Substitutions in a minibinder against the RelE toxin

The target is the addiction module toxin RelE from unclassified Acidobacteriota, possibly a single domain of it: MHVVSHKAIRIFCREHPDASNGLNRWYKVAKRATWASFVEVKQSCNTADFVAPYIVFDVGGNQYRLIAEINFRRQVLFIRSIMTHKEYGKGAWKS

The starting binder is: NEEEEELEEDLEFREDNLRYLLFLLPKAYRSYNYYRRLYAAGGYGAAQAAAALALIRAQIKSLIESIYAYIPMIREDRRRLREVRARNQ

Folding the sequences together gives this model.
């Protein structure tokens, strides 16, 4: 998919260097993927969660969450936010 | 300007995705009705029909949830875009 953008990953990794390996691994998977639905996302990333209209990826061994919006027809993935698992659990990202 | 271009991109992305979800929804209902009739007929295929119905119900639920989420998001994106365009004159 076309991932918009790797810059969001670079910025987050400056503040969380231990996220780098997990996020870069996720990025390679997402860039090569041709997911047509959430079911296919789940097959590639079995811990992914659907929180409409977002898809939430579990990155770095459950330490981080990546919030994405996917247009399956256009094959575009927007990275909306990246945060720690703790920050995600608070739910502030939804407001 | 960059803010305007980003809002235009977000709006186009969401509007296109909403149109696609609305295209898929009636197809999912037609598939559901097919398997519902197969299940009601009973017999050997009923267990296979029950499994298909569960998957299609989940698909319809996620389609509806995304459609309902996108409508207010698109309305807000349109409002913000009008404001940004007015400032950039």
């Amino acid at each position: 998919m076309h991932v918009v953008s790797h810059k969001a990953i670079r910025i987050f990794c400056r503040e969380h260097p231990d996220a780098s390996n997990g996020l870069n691994r996720w990025y390679k998977v997402a860039k090569r993927a041709t997911w047509a639905s959430f079911v296919e996302v789940k097959q590639s990333c079995n811990t992914a969660d659907f929180v409409a209209p977002y898809i939430v990826f579990d990155v770095g061994g459950n330490q981080y969450r990546l919030i994405a919006e996917i247009n399956f027809r256009r094959q575009v993935l927007f990275i909306r936010s990246i945060m720690t698992h703790k920050e995600y659990g608070k739910g502030a990202w939804k407001s | 300007n960059e803010e305007e271009e980003e809002l235009e991109e977000d709006l186009e992305f969401r509007e296109d995705n909403l149109r696609y979800l609305l295209f898929l929804l009636p197809k999912a209902y037609r598939s559901y009705n097919y398997y519902r009739r197969l299940y009601a007929a009973g017999g050997y295929g009923a267990a296979q029909a029950a499994a298909a119905l569960a998957l299609i119900r989940a698909q319809i639920k996620s389609l509806i949830e995304s459609i309902y989420a996108y409508i207010p998001m698109i309305r807000e994106d349109r409002r913000r875009l009008r404001e940004v365009r007015a400032r950039n004159q």

All structures and binding effects here are computed, and only experiments could confirm them.

Trial 1. The template, meaning the best design so far, is initially the starting binder. What does lysine in place of Tyr70, in its second helix, do? Prediction: The substitution is expected to be very harmful. Tyr70 rests against the target's Pro53 and Glu69 and hydrogen-bonds to that glutamate. With lysine, no reliable bound arrangement emerges, which suggests that a complementary charge cannot replace the ring and its hydroxyl.

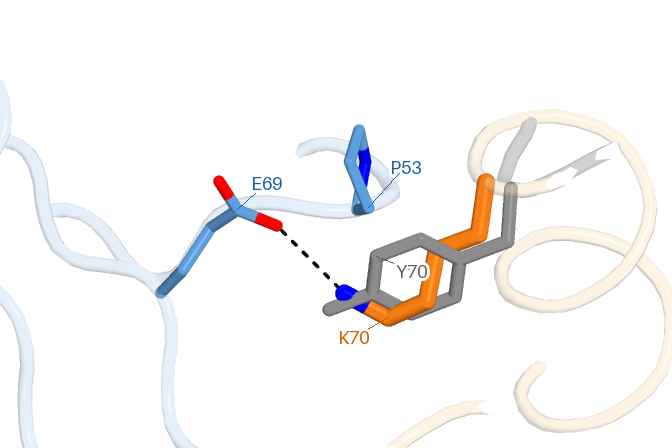
Lysine (orange) in place of the binder's Tyr70 (gray), with the target's Pro53 and Glu69 (blue). Each close-up shows one of several predicted models, with close polar atoms joined by dashes; a bond that most other predictions lack is treated as absent in the text.

Trial 2. How does glutamate in place of Ser66, in the second helix, fare? Prediction: It is predicted to be harmful. Serine only grazes the target's Phe50, Ala52 and Pro53, whereas glutamate lies against Phe50 and Pro53. The extra contact probably fails to repay the cost of putting a charge on a nonpolar surface.

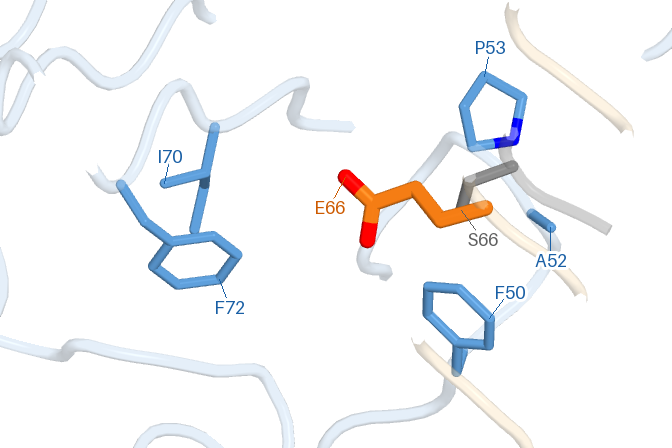
Glutamate in place of Ser66, with the target's Phe50, Ala52 and Pro53.

Trial 3. What follows from threonine in place of Glu12, in the first helix? Prediction: The modelled effect is harmless, with no gain to displace the template. Glu12 forms a salt bridge with the target's Arg74, while threonine makes no lasting contact. That bridge appears dispensable.

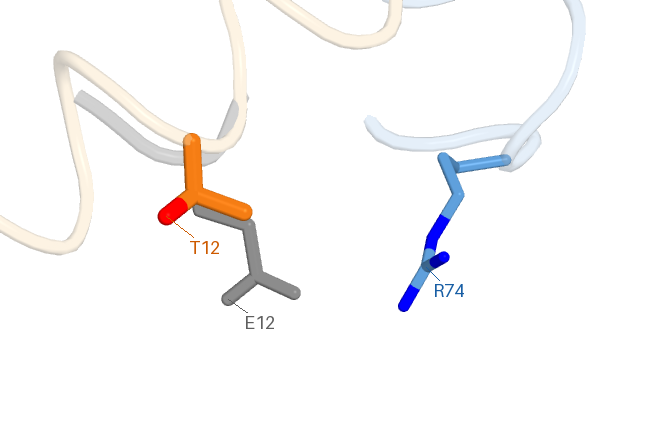
Threonine in place of Glu12, with the target's Arg74.

Trial 4. And lysine in place of Glu12? Prediction: This too is predicted to be harmless, and the template is unchanged. The salt bridge gives way to a glancing contact with the target's Arg74. Since even a reversed charge is tolerated, position 12 seems to contribute little.

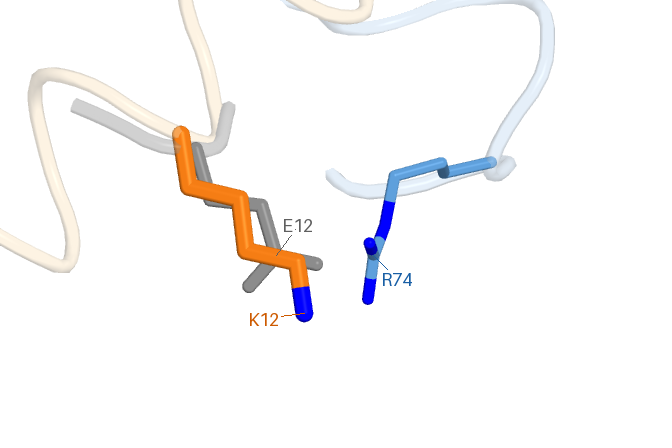
Lysine in place of Glu12, with the target's Arg74.

Trial 5. What happens with tyrosine in place of Arg14, in the first helix, together with alanine in place of Glu65, in the second? Prediction: The pair is computed to be very harmful. In the template, Arg14 forms a salt bridge with the target's Glu69, despite the like charge of the target's Arg80 nearby, and Glu65 brushes the target's Phe50 and Ala52. The variant has no dependable placement on the target. Losing the bridge is a plausible cause, but this trial cannot separate the substitutions.

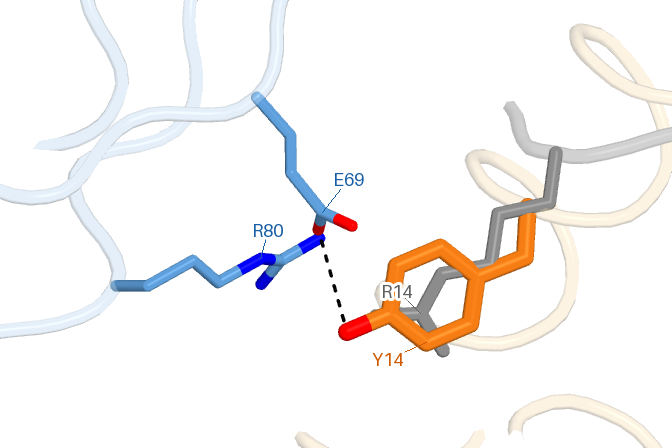
Tyrosine in place of Arg14, with the target's Glu69 and Arg80.

Trial 6. What is the effect of asparagine in place of Tyr70? Prediction: It is expected to be harmful. Asparagine hardly reaches the target's Pro53 and loses tyrosine's contact and hydrogen bond with Glu69. The binder's Ser62 also leaves the target's Phe50. Although polar, asparagine is probably too short for this site.

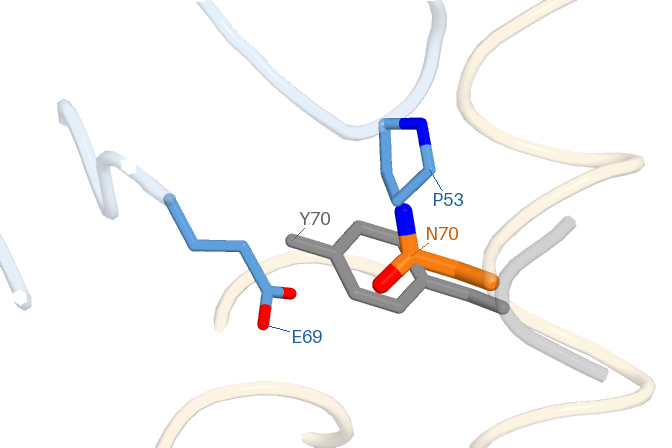
Asparagine in place of Tyr70, with the target's Pro53 and Glu69.

Trial 7. How does the binder respond to aspartate in place of Leu55, in the second helix? Prediction: The substitution is predicted to be helpful, and this design becomes the template. Neither residue touches the target consistently, so the contacts do not explain the gain.

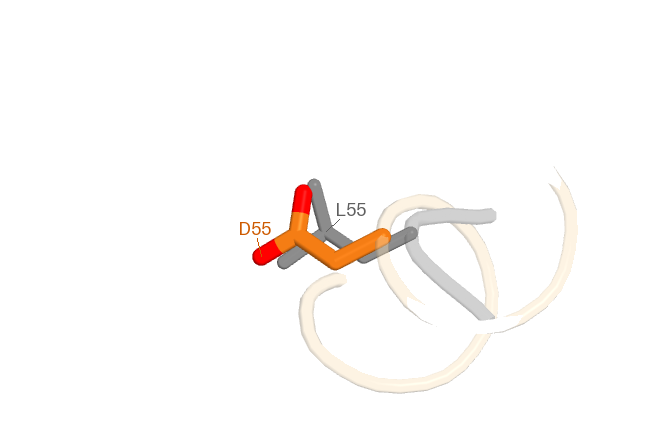
Aspartate in place of Leu55, with no target residue close enough to be drawn.

Trial 8. What does glycine in place of Arg14 do? Prediction: The computed effect is very harmful. The side chain that pairs with the target's Glu69 is gone, and the complex can no longer be modelled with confidence. Glycine can also destabilize a helix, but the similar outcome in trial 5 points to a need for arginine's salt bridge.

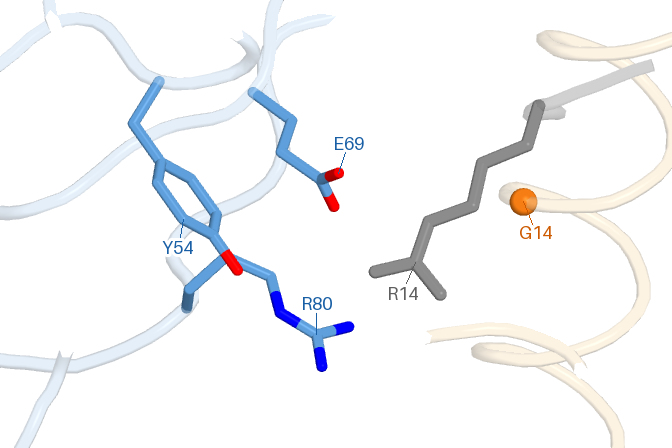
Glycine in place of Arg14, with the target's Tyr54, Glu69 and Arg80.

Trial 9. What comes of tyrosine in place of Phe13, in the first helix? Prediction: It is predicted to be harmful. Phenylalanine nestles among the target's Glu69, Ile70, Asn71, Val76 and Phe78. Tyrosine keeps Val76 and Phe78 but trades the others for Arg74, and the binder's Glu9 loses the target's Phe78. New contacts elsewhere, with the target's Glu69 and Ala52, do not compensate. The added hydroxyl seems to shift the ring out of a snug fit.

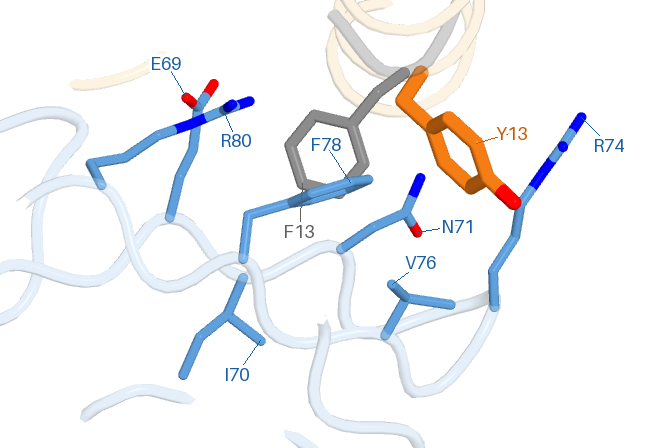
Tyrosine in place of Phe13, with the target's Glu69, Ile70, Asn71, Arg74, Val76 and Phe78.

Trial 10. How does phenylalanine in place of Tyr70 compare with the template? Prediction: This substitution is expected to be very harmful. The ring still rests on the target's Pro53, and the binder's Met73 gains contact with the target's Tyr54, but the hydrogen bond to Glu69 disappears. Only the hydroxyl has been removed, so that bond is probably central, and neither lysine nor asparagine appears able to stand in for it.

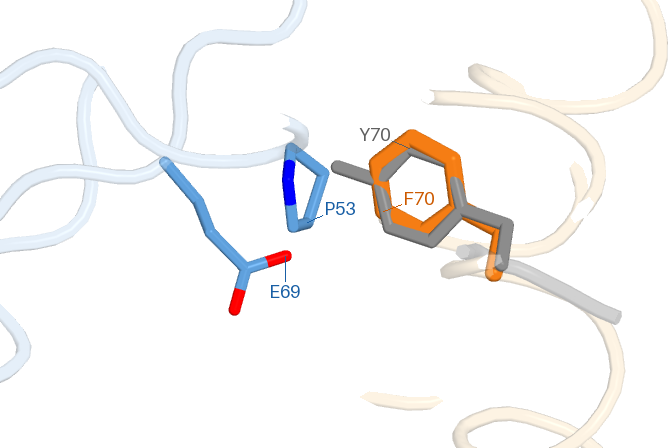
Phenylalanine in place of Tyr70, with the target's Pro53 and Glu69.

Trial 11. What about leucine in place of Ala69, in the binder's second helix? Prediction: The modelled result is harmful. Alanine sits against the target's Pro53, and leucine reaches Ala52 as well. However, the binder's Glu9 loses the target's Phe78, and the binder's Arg19 approaches the like-charged Arg73 of the target. The bulkier side chain may nudge the whole binder out of position.

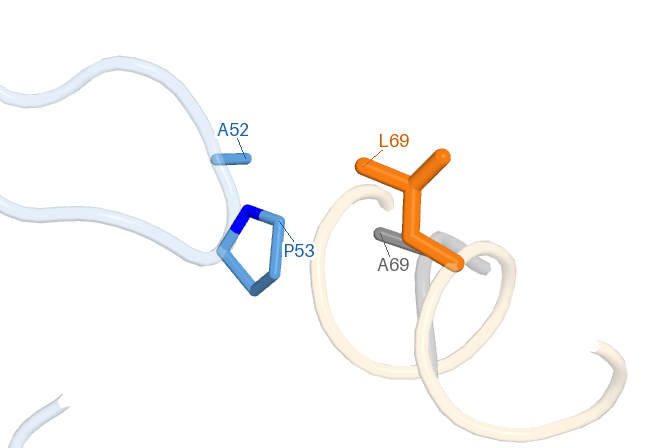
Leucine in place of Ala69, with the target's Ala52 and Pro53.

Trial 12. What results from serine in place of Asn17, in the first helix, combined with leucine in place of Ser66, in the second? Prediction: Together they are predicted to be helpful, and both enter the template. Asn17 lies against the target's Asn71 and hydrogen-bonds to the backbone of Ile70, while serine only skims them. Leu66 turns a slight touch into firm contact with the target's Phe50 and Pro53. The binder also gains a backbone hydrogen bond from Phe13 to the target's Asn71, and its Asp16 and Tyr20 settle against the target's Arg73 and Phe72, respectively. Leucine plausibly suits the nonpolar patch better than glutamate does in trial 2, but neither substitution can be credited alone.

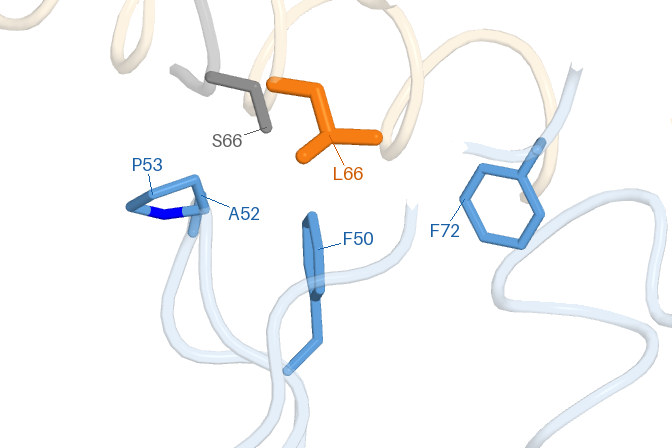
Leucine in place of Ser66, with the target's Phe50, Ala52, Pro53 and Phe72.

Trial 13. How does leucine in place of Ala58, in the second helix, fare? Prediction: It is computed to be helpful and is carried into the template. Alanine scarcely reaches the target's Val39, whereas leucine covers both Val39 and Phe38. The binder's Asp55 now meets Val39 too, and its Ser62 meets Phe38. The gain likely comes from burying more of this hydrophobic patch on a target helix.

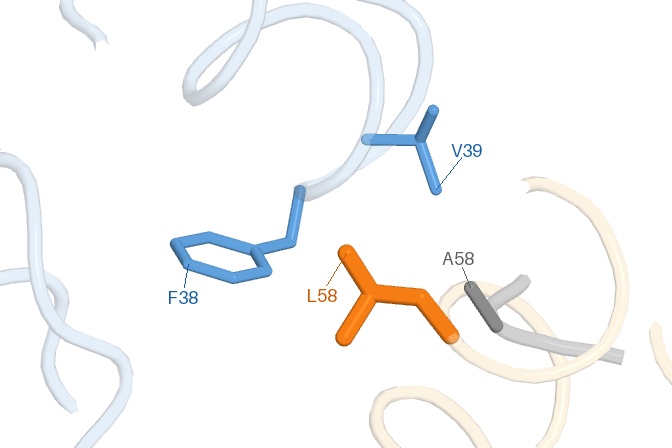
Leucine in place of Ala58, with the target's Phe38 and Val39.

Trial 14. What does threonine in place of Ser62, in the second helix, change? Prediction: It is expected to be harmless, and the template keeps serine. Both residues lie against the target's Phe38 and Phe50, so the extra methyl group seems to fit without adding anything useful.

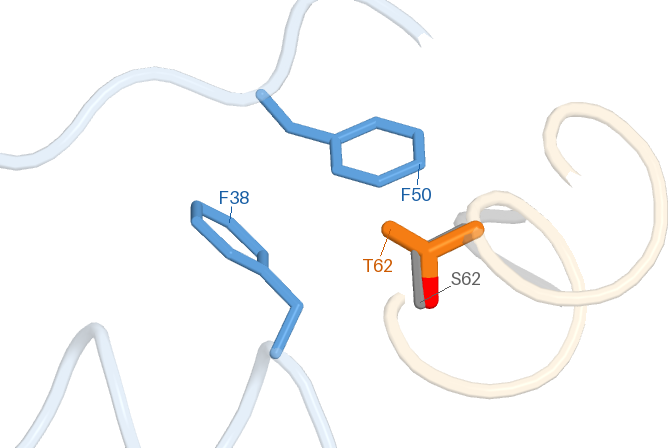
Threonine in place of Ser62, with the target's Phe38 and Phe50.

Trial 15. What follows from histidine in place of Tyr29, in the first helix? Prediction: The computed effect is harmless, leaving the template as it is. Neither ring has a persistent contact with the target, which fits a position outside the interface.

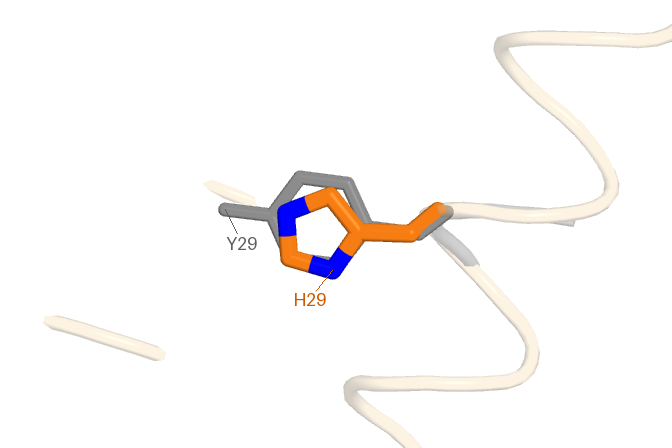
Histidine in place of Tyr29, with no target residue close enough to be drawn.

Trial 16. What is the effect of leucine in place of Glu65? Prediction: This substitution is predicted to be harmless but is not adopted. Glu65 by now rests on the target's Phe50, and leucine does likewise. Glutamate's carbon stem may already supply what nonpolar contact is available.

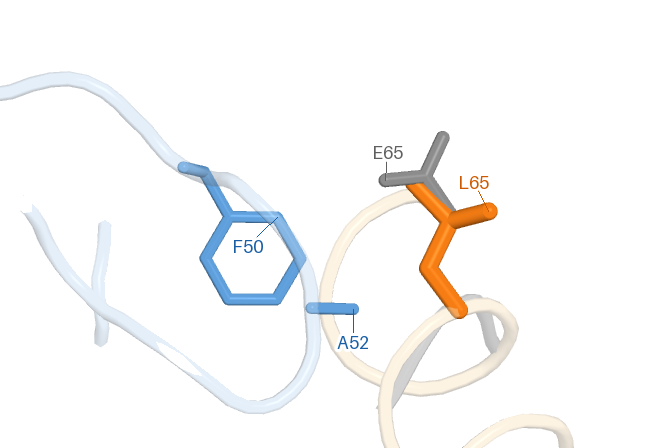
Leucine in place of Glu65, with the target's Phe50 and Ala52.

Trial 17. And leucine in place of Glu9, in the first helix? Prediction: Here too the modelled result is harmless, and the template stands. Either side chain leans on the target's Phe78, suggesting that this contact does not depend on charge.

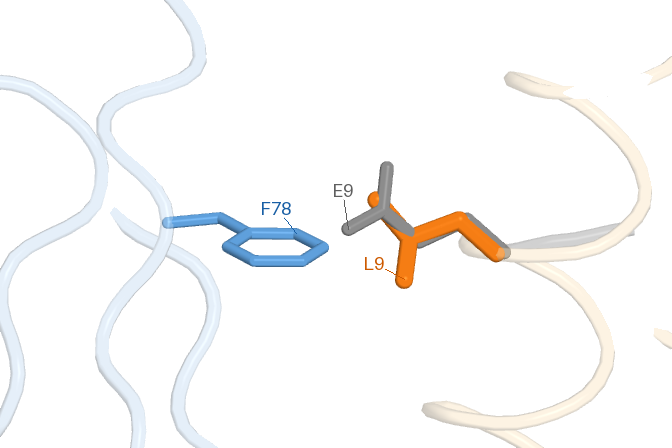
Leucine in place of Glu9, with the target's Phe78.

Trial 18. What happens with glutamine in place of Tyr20, in the first helix? Prediction: It is predicted to be very harmful. Tyrosine lies against Phe72 and Arg73 in a target loop, and glutamine keeps only Arg73. The binder's Ser17 gains a hydrogen bond to the target's Asn71, but its Asp16, Asp55 and Leu58 lose their close fit with the target's Arg73, Val39 and Phe38, respectively. The aromatic ring may help seat both binder helices.

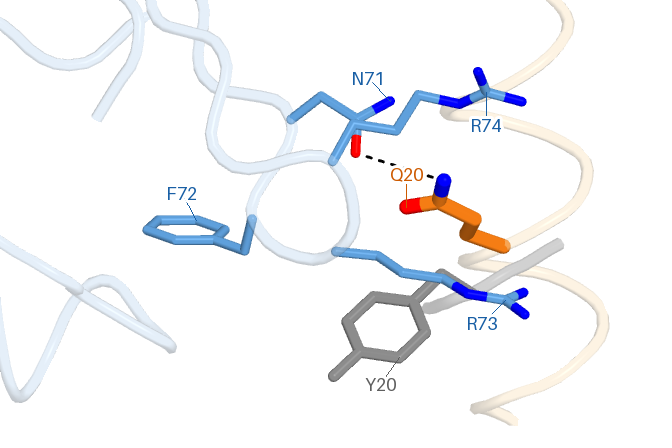
Glutamine in place of Tyr20, with the target's Asn71, Phe72, Arg73 and Arg74.

Trial 19. How does glutamine in place of Tyr20 fare alongside lysine in place of Leu22, also in the first helix? Prediction: The combination is expected to be very harmful. Glutamine now hydrogen-bonds to the target's Arg73 but still misses Phe72, and position 22 stays clear of the target with either residue. Ser17 again bonds to the target's Asn71, while the binder loses Phe13's backbone bond to Asn71 and the close fit of Asp16 and Leu58 with the target's Arg73 and Phe38. Given trial 18, losing Tyr20 is probably enough to explain the outcome.

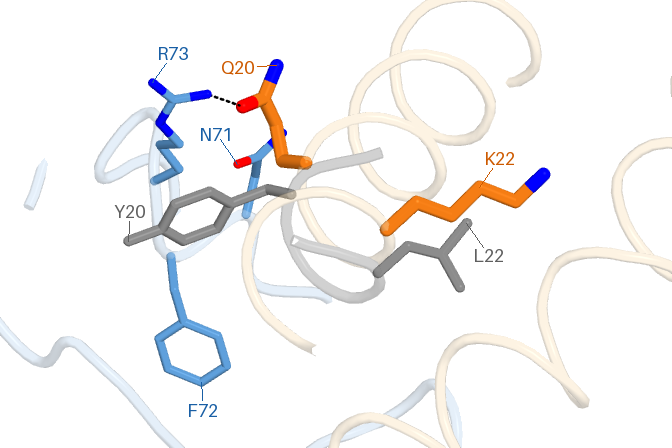
Glutamine in place of Tyr20 and lysine in place of Leu22, with the target's Asn71, Phe72 and Arg73.

The best design overall is the template from trial 13, which carries Ser17, Asp55, Leu58 and Leu66. It is predicted to bind far better than the starting design, with a confidently modelled interface.

Its sequence is: NEEEEELEEDLEFREDSLRYLLFLLPKAYRSYNYYRRLYAAGGYGAAQAAAALADIRLQIKSLIELIYAYIPMIREDRRRLREVRARNQ

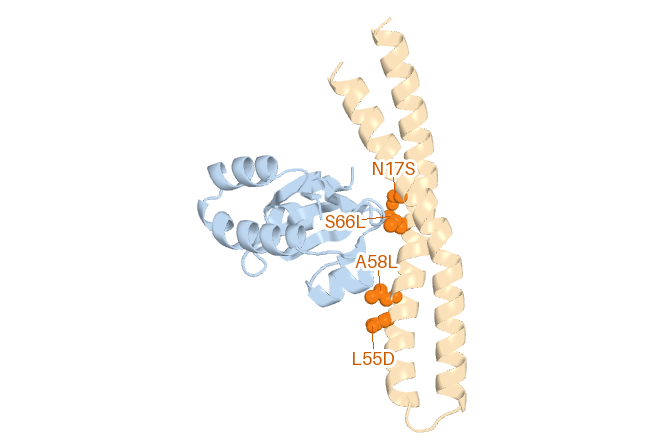
The final complex, with the target in pale blue, the binder in pale orange and the side chains that differ from the start as orange spheres.

Against this target, the predictions favor a binder that engages the target's Glu69 from both helices, through a salt bridge from Arg14 and a hydrogen bond from Tyr70. They also favor phenylalanine at binder position 13, beside the target's Val76 and Phe78, and tyrosine at 20, against the target's Phe72 and Arg73. The binder's Asp10 and Asp16 pair with target arginines, though neither is tested by substitution.

Along the second helix, the predictions favor leucine at 58 for the target's Phe38 and Val39, and a small residue at 69 beside the target's Pro53. Leucine at 66, on the target's Phe50 and Pro53, is supported only together with serine at 17, and the benefit of aspartate at 55 remains unexplained. Binder positions 9, 12, 29, 62 and 65 tolerate the alternatives tried. The changes to avoid are removing Arg14, losing the ring at 20 or the hydroxyl at 70, adding a hydroxyl at 13, putting a negative charge at 66 and adding bulk at 69.